# Shaping an antibody against a HEPN domain protein

Our target is the SAV-6107-like HEPN domain-containing protein from *Kutzneria albida*.

Target sequence: MSQPSDRHAQERYLWSSADWMTAAADLLRRYSAEAARIMSSGAPVSQPVLLAVARHAKAVVEIYDGEQEKVRQWRATHGDGGA

Starting antibody Fv, with each chain numbered sequentially: VH: EVQLQQSGAELVRPGALVKLSCKASGFTFTRSFIHWVKQRPEQGLEWIGWINPENGRTIYDPRFRGKASITADTSSNTAYLQLSSLTSEDAAVYYCATGTIEDDLLGAYWGQGTTLTVSA VL: DIQMTQSPSSLFASLGGKVTITCKASQDVYKYLAWFQHKPGKGPRLLIHYASTLQPGIPSRFSGSGSGRDYSFSISNLEPEDIATYYCLQYWLPTTFGGGTKLEIK

Structure prediction before any mutation:
Amino acid sequence: MSQPSDRHAQERYLWSSADWMTAAADLLRRYSAEAARIMSSGAPVSQPVLLAVARHAKAVVEIYDGEQEKVRQWRATHGDGGA
Amino acid sequence: EVQLQQSGAELVRPGALVKLSCKASGFTFTRSFIHWVKQRPEQGLEWIGWINPENGRTIYDPRFRGKASITADTSSNTAYLQLSSLTSEDAAVYYCATGTIEDDLLGAYWGQGTTLTVSA
Amino acid sequence: DIQMTQSPSSLFASLGGKVTITCKASQDVYKYLAWFQHKPGKGPRLLIHYASTLQPGIPSRFSGSGSGRDYSFSISNLEPEDIATYYCLQYWLPTTFGGGTKLEIK
Repeated sequence: MSQPSDRHAQERYLWSSADWMTAAADLLRRYSAEAARIMSSGAPVSQPVLLAVARHAKAVVEIYDGEQEKVRQWRATHGDGGA
Repeated sequence: EVQLQQSGAELVRPGALVKLSCKASGFTFTRSFIHWVKQRPEQGLEWIGWINPENGRTIYDPRFRGKASITADTSSNTAYLQLSSLTSEDAAVYYCATGTIEDDLLGAYWGQGTTLTVSA
Repeated sequence: DIQMTQSPSSLFASLGGKVTITCKASQDVYKYLAWFQHKPGKGPRLLIHYASTLQPGIPSRFSGSGSGRDYSFSISNLEPEDIATYYCLQYWLPTTFGGGTKLEIK
């Protein structure tokens, strides 16, 4: 697919992928650090903290997948669609 | 226990700059995110952004880039919201809020709100 | 970004009745959706998080449900204290409020 709306996407009220990745990474780091702190104390990490790590890791993967889908679609429209 | 005490009402002129404060107690300031929210009666609640006080990193809703600046002072456990180039559209009640390490939800705990009035 | 469409914008209901408010997200928010009550002169009050989990101290007549992009919030056995504006909030990434629903009770 082409990116026919690429120049119409943006800006005013839209998050960029960089903003999303920055937010996701900061939250993942926060919860991972808390889990590590608890592990270092010798206590088992609580279920809510483990779930928080997992959900923010999932967010990072989802952002990555979205960026990969953009590359795939660009190649499909600029690489002659694999005829 | 968890308390967020906000600074008092502000009356400012268009074009001016204002800095609102939110003092935290009852939790470890550097382990929680502080959020700022704008409330106008006819426009509802709008999330402005948050700050991670541990490293000072901020994230803003795109609508508030260039308008809002969020900072934190870990020595006083206080977060700040600075609003620049004020117009009548900035007149609102502003809230700070925080969650727990187990929930990164906005708004488990809220400040009392600060009313900002913009008049000539 | 994730846009939240909240419906309806206002409601009139009778004491003892039930109301339902919906929020639709522009993309999956994986149940990271909360419901808030907001009354004039007070800070917002968190009622429900993770789509359906009631906050401590919130009466069981408040409830939430949903998944994916579609979420619902209900209040049963309406009381005068329930006059307020209600908001959904997605907190998957980044945080976005719905437009709000003003509840009037006759």

Nobody has measured binding here: every structure and outcome is a computed prediction.

## The light-chain loops and the heavy-chain rim

We begin with light-chain Y91M, replacing a CDR-L3 tyrosine that only grazes target Arg55. The change is predicted to be deleterious, so the starting design remains the current lead. The antibody can no longer be placed reliably, suggesting that the tyrosine supports its loop.

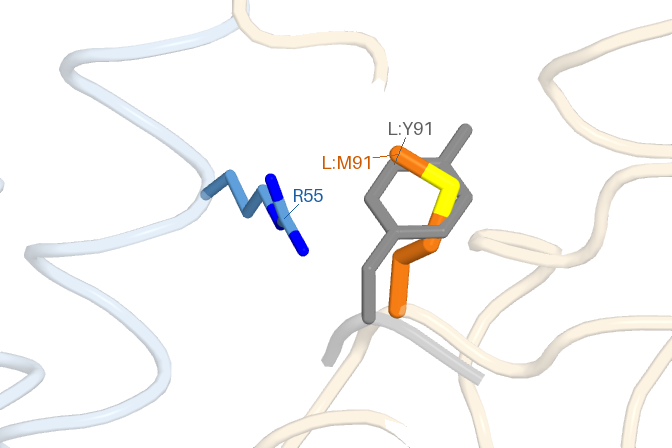
Light-chain Y91M near target Arg55, with the old side chain gray, the new one orange and target residues blue. The close-ups each come from a single predicted structure, whose polar contacts are dashed; the text counts only contacts that most of the models share.

Round two is heavy-chain N55K + I101Y. Asn55, in CDR-H2, brushes target Asp26 and Arg29; Ile101, in CDR-H3, rests against target Arg30 and Glu34. The pair is expected to hurt, and we drop it. No dependable complex emerges, and we cannot separate added charge from added bulk.

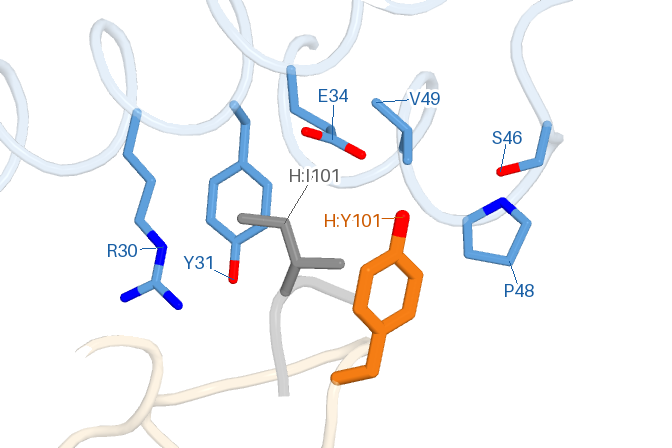
Heavy-chain I101Y among target Arg30, Tyr31, Glu34 and Pro48.

Next, light-chain Y91F revisits the tyrosine skimming target Arg55. It is predicted to be deleterious and is set aside. Placement is again uncertain. Since only the hydroxyl is missing, that group may matter structurally.

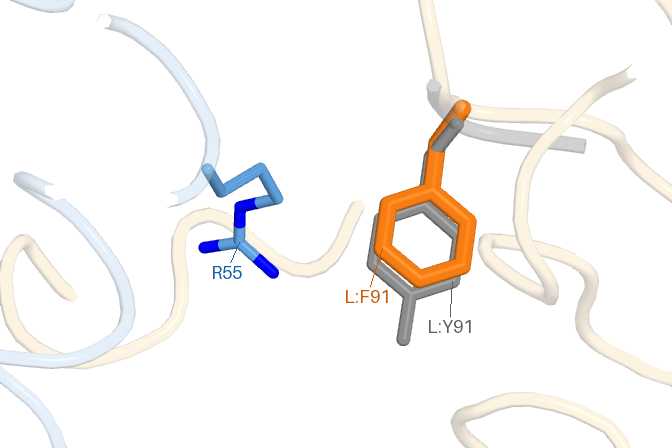
Light-chain Y91F beside target Arg55.

Round four combines heavy-chain N52D + light-chain Y30F. The CDR-H2 asparagine just reaches target Asp26 and Arg29, while the CDR-L1 tyrosine lies against target Lys58. Together they are predicted to be beneficial, and both enter the current lead. The aspartate grazes target Arg29, and the phenylalanine meets target Lys58 and Glu62. Elsewhere, heavy-chain Asp61 gains a hydrogen bond to target Trp15, and light-chain Leu93 reaches target Ile63, though some other packing is lost. Either charge matching or broader packing could be responsible.

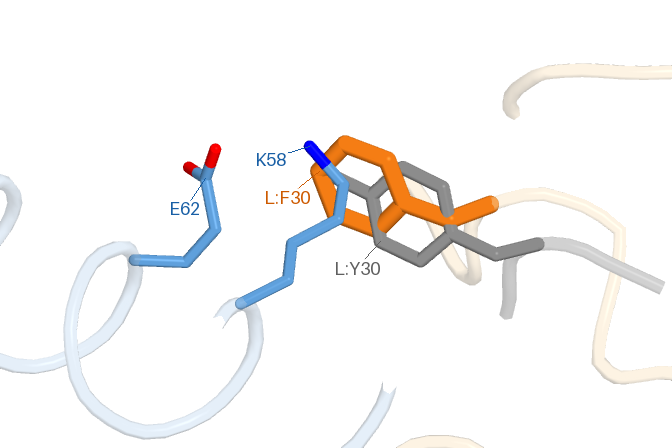
Light-chain Y30F with target Lys58 and Glu62.

## Around CDR-H3 and CDR-H1

Now take heavy-chain I101L, where the isoleucine currently makes a backbone hydrogen bond to target Tyr31. This is predicted to be neutral, so isoleucine stays. Leucine keeps the bond, plausibly because both residues offer the same backbone groups.

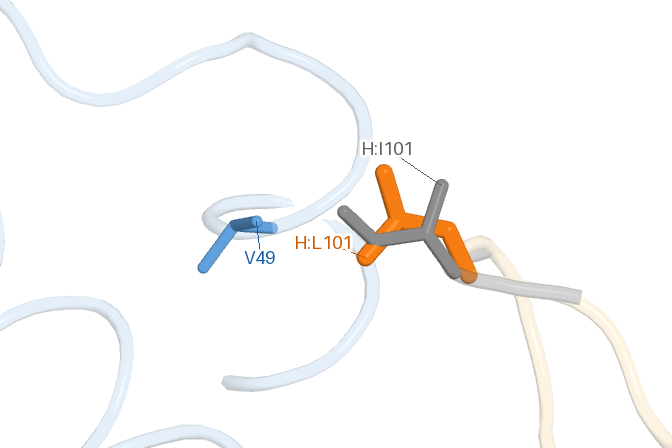
Heavy-chain I101L near target Val49.

Round six brings heavy-chain R31L + E102D. Arg31, in CDR-H1, has a backbone hydrogen bond to target Arg30 but sits near the like-charged target Arg37. Glu102 leans on target Pro48. The combination is expected to hurt badly and is discarded. There is no trustworthy pose to inspect; losing the polar arginine or shortening the acid might be the cause.

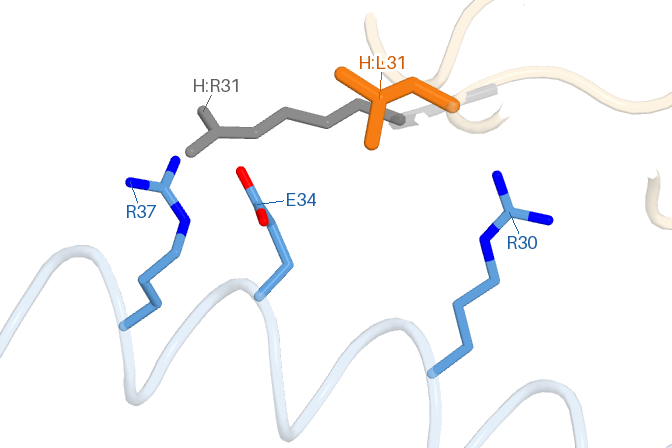
Heavy-chain R31L with target Arg30, Glu34 and Arg37.

What about heavy-chain L105I, at a CDR-H3 leucine touching target Leu27? It is expected to help, and joins the current lead. Isoleucine keeps that contact, while light-chain Trp92 regains target Arg55 and heavy-chain Phe33 leaves target Arg30. Branching nearer the backbone may seat the loop better while preserving the hydrophobic match.

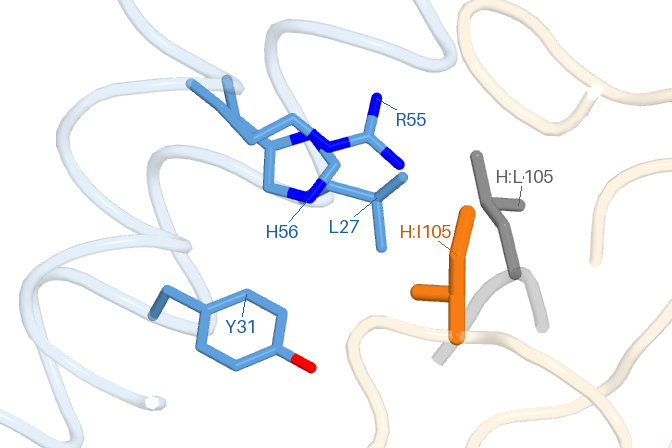
Heavy-chain L105I among target Leu27, Tyr31, Arg55 and His56.

Round eight pairs heavy-chain E102Q + light-chain Y32E, at residues resting on target Pro48 and Arg55, respectively. The pair is predicted to be deleterious, and neither is kept. The antibody shifts, leaving the glutamine faintly touching target Glu34 and Val49, and the glutamate skimming target Tyr31, Ala52 and His56. Heavy-chain Asp104 also loses its salt bridge to target Arg55. Either original residue may help hold the orientation.

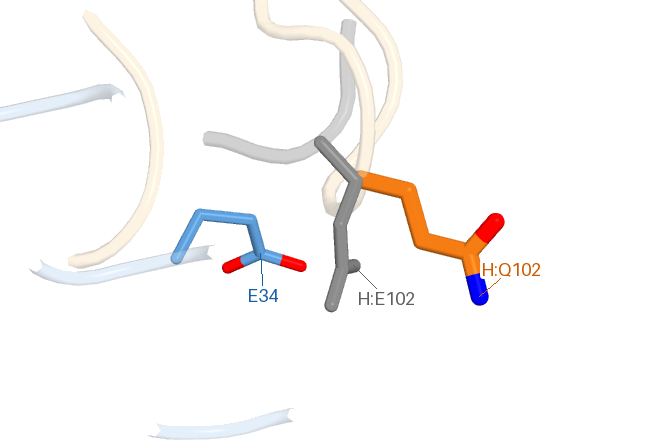
Heavy-chain E102Q near target Glu34, with the old binder overlaid on the new pose.

Then comes heavy-chain R31N + N55D. Arg31, still near target Arg37, now forms a salt bridge with target Glu34; Asn55 brushes target Arg30. This round is predicted to be strongly deleterious, so the current lead stands. No reliable arrangement appears. Perhaps losing the bridge outweighs any relief from repulsion, although the new aspartate could also contribute.

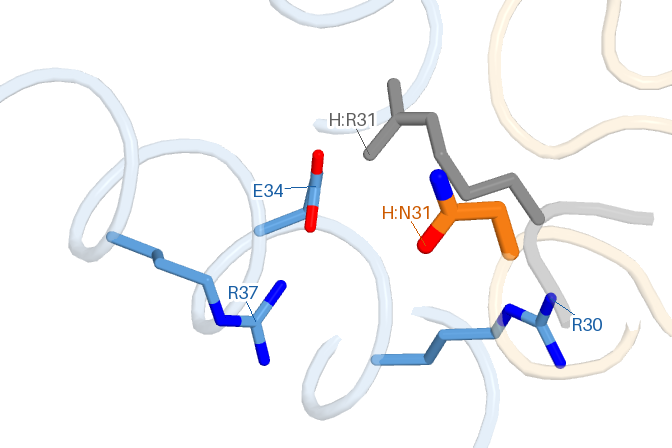
Heavy-chain R31N with target Arg30, Glu34 and Arg37.

Round ten applies heavy-chain I101L to the current lead, where Ile101 contacts target Tyr31 and Glu34 and retains its backbone bond. Here the change is expected to hurt, and isoleucine stays. Leucine settles against target Arg30 and Tyr31 without that bond, and heavy-chain Ile105 loses target Leu27. A previously neutral swap apparently becomes costly once the surrounding loop sits differently.

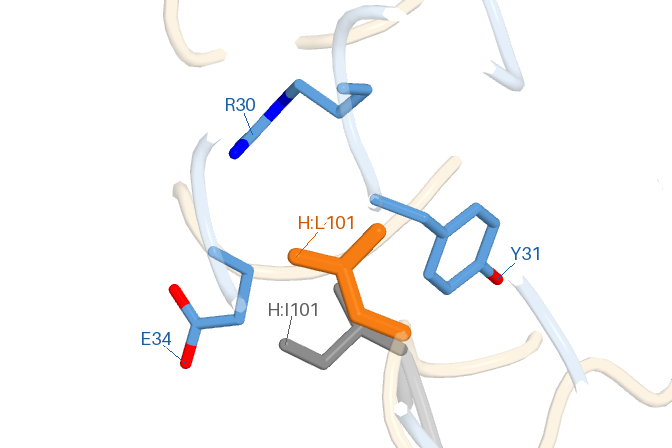
Heavy-chain I101L beside target Arg30, Tyr31 and Glu34.

Consider heavy-chain D104G + I105R. Asp104 makes a salt bridge with target Arg55 and a hydrogen bond with target His56, while Ile105 covers target Leu27. These changes are expected to hurt severely and are dropped. In a shifted pose, glycine scarcely reaches target Tyr31 and arginine finds no consistent partner. Lost charge pairing, added flexibility or a charge at a hydrophobic site could each explain it.

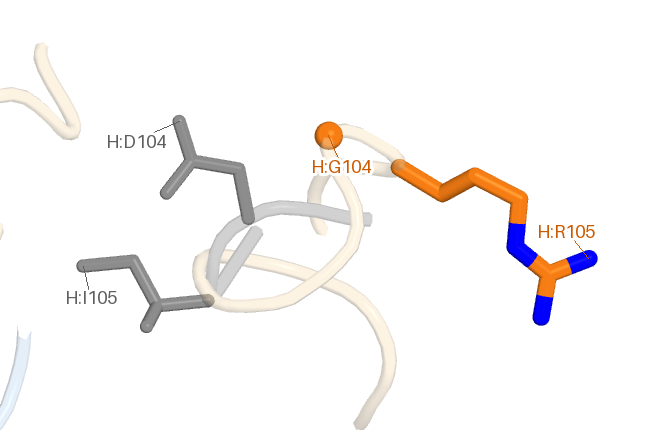
Heavy-chain D104G + I105R, with the old binder overlaid on the new pose.

## The light-chain aromatics and CDR-H2

In round twelve, light-chain Y91W replaces a tyrosine that now has a backbone hydrogen bond to target Arg55. The effect is predicted to be strongly deleterious, so tyrosine remains. Tryptophan keeps the bond and adds packing there, but heavy-chain Ile101, Glu102 and Ile105 all lose interactions with the target. The larger ring may disturb CDR-H3.

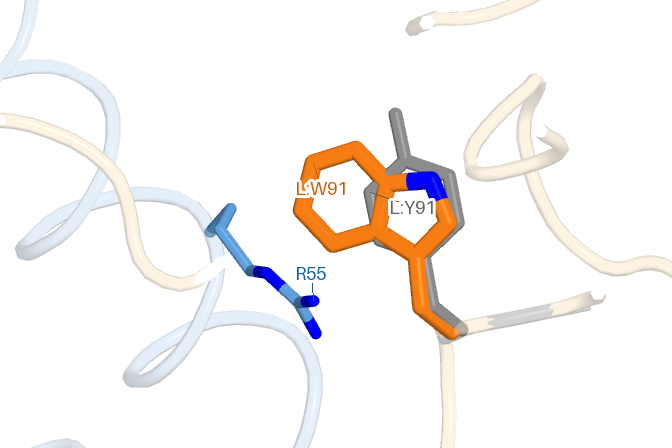
Light-chain Y91W beside target Arg55.

Light-chain Y32D changes the CDR-L1 tyrosine lying against target Arg55. It is expected to hurt considerably and is not kept. Aspartate does form a salt bridge with that arginine, but heavy-chain Phe33 and Ile101 lose hold of target Tyr31. As the earlier glutamate also suggests, charge seems a poor substitute for this ring's packing.

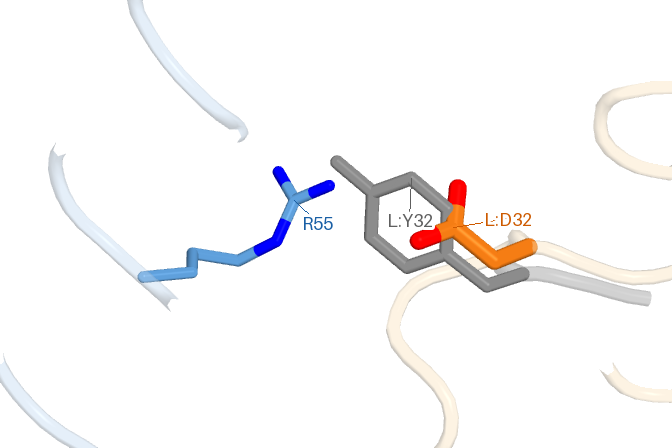
Light-chain Y32D near target Arg55, with the old binder overlaid on the new pose.

With heavy-chain N55T, we alter the asparagine grazing target Arg30. This is predicted to be deleterious, leaving the current lead in place. Threonine brushes target Arg29, while heavy-chain Phe33 loses target Tyr31 and heavy-chain Ile105 loses target Leu27. The faint local contacts do not explain these wider losses.

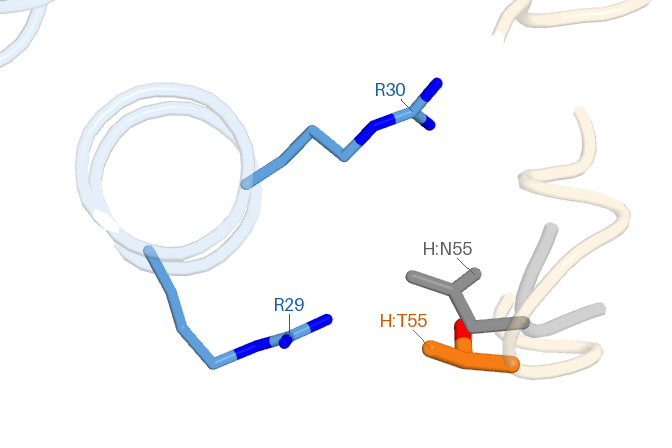
Heavy-chain N55T with target Arg29 and Arg30.

Round fifteen is heavy-chain R57S + light-chain F30S. The CDR-H2 arginine forms a salt bridge with target Asp26, close to target Arg29; the phenylalanine lies across target Lys58 and Glu62. The pair is expected to hurt greatly and is discarded. Heavy-chain Ser57 hydrogen-bonds to target Asp26, and light-chain Ser30 hardly reaches target Lys58. Serine probably replaces neither the charge nor the broad surface, though we cannot apportion the cost.

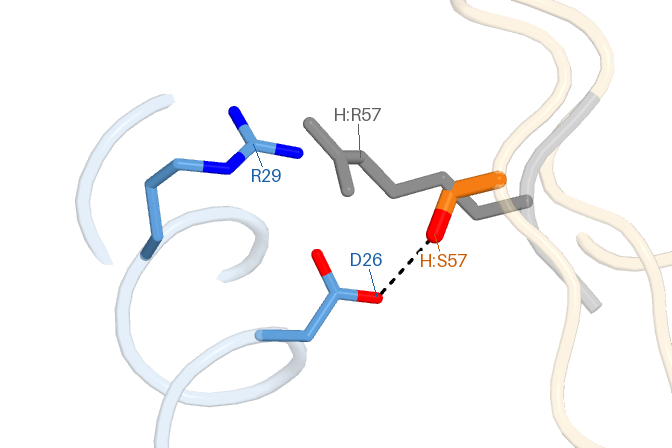
Heavy-chain R57S with target Asp26 and Arg29.

## The whole interface

The best design carries heavy-chain N52D + heavy-chain L105I + light-chain Y30F. Together these are predicted to be strongly beneficial relative to the start, with moderate confidence in the modelled interface.

Its sequence: VH: EVQLQQSGAELVRPGALVKLSCKASGFTFTRSFIHWVKQRPEQGLEWIGWIDPENGRTIYDPRFRGKASITADTSSNTAYLQLSSLTSEDAAVYYCATGTIEDDILGAYWGQGTTLTVSA VL: DIQMTQSPSSLFASLGGKVTITCKASQDVFKYLAWFQHKPGKGPRLLIHYASTLQPGIPSRFSGSGSGRDYSFSISNLEPEDIATYYCLQYWLPTTFGGGTKLEIK

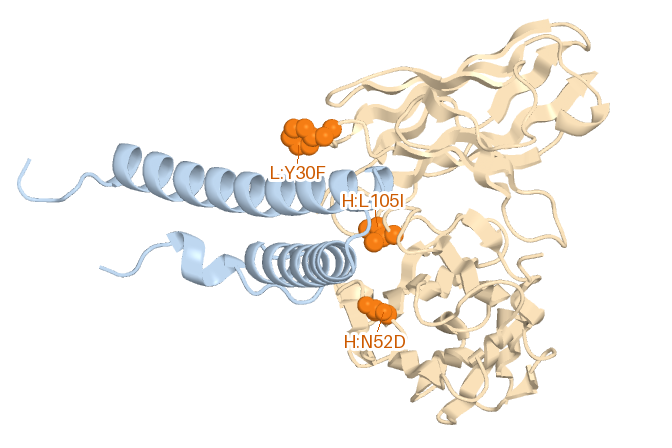
The final complex, with the target pale blue, the binder pale orange and side chains that differ from the start as orange spheres.

So what does this target want? On the heavy chain, the predictions favor hydrophobic Phe33, Trp50 and Ile105 around target Leu27, with Ile101 against target Tyr31. They also favor complementary charges: heavy-chain Asp52 and Glu54 for target Arg30, heavy-chain Asp104 for target Arg55, and heavy-chain Arg31 and Arg57 for target Glu34 and Asp26. Heavy-chain framework residues Trp47, Asp61 and Pro62 cradle target Trp15, although no round tests them.

On the light chain, the predictions favor aromatic Phe30, Tyr32 and Trp92 along the target helix from Arg55 to Glu62, and tyrosine over every alternative tried at light-chain position 91.

They argue against trading light-chain Tyr32 for an acid, stripping out salt bridges, or assuming that a lightly contacting residue such as heavy-chain Asn55 is free to vary. Above all, they favor preserving CDR-H3's fit against target Leu27 and Tyr31 over gaining a contact elsewhere.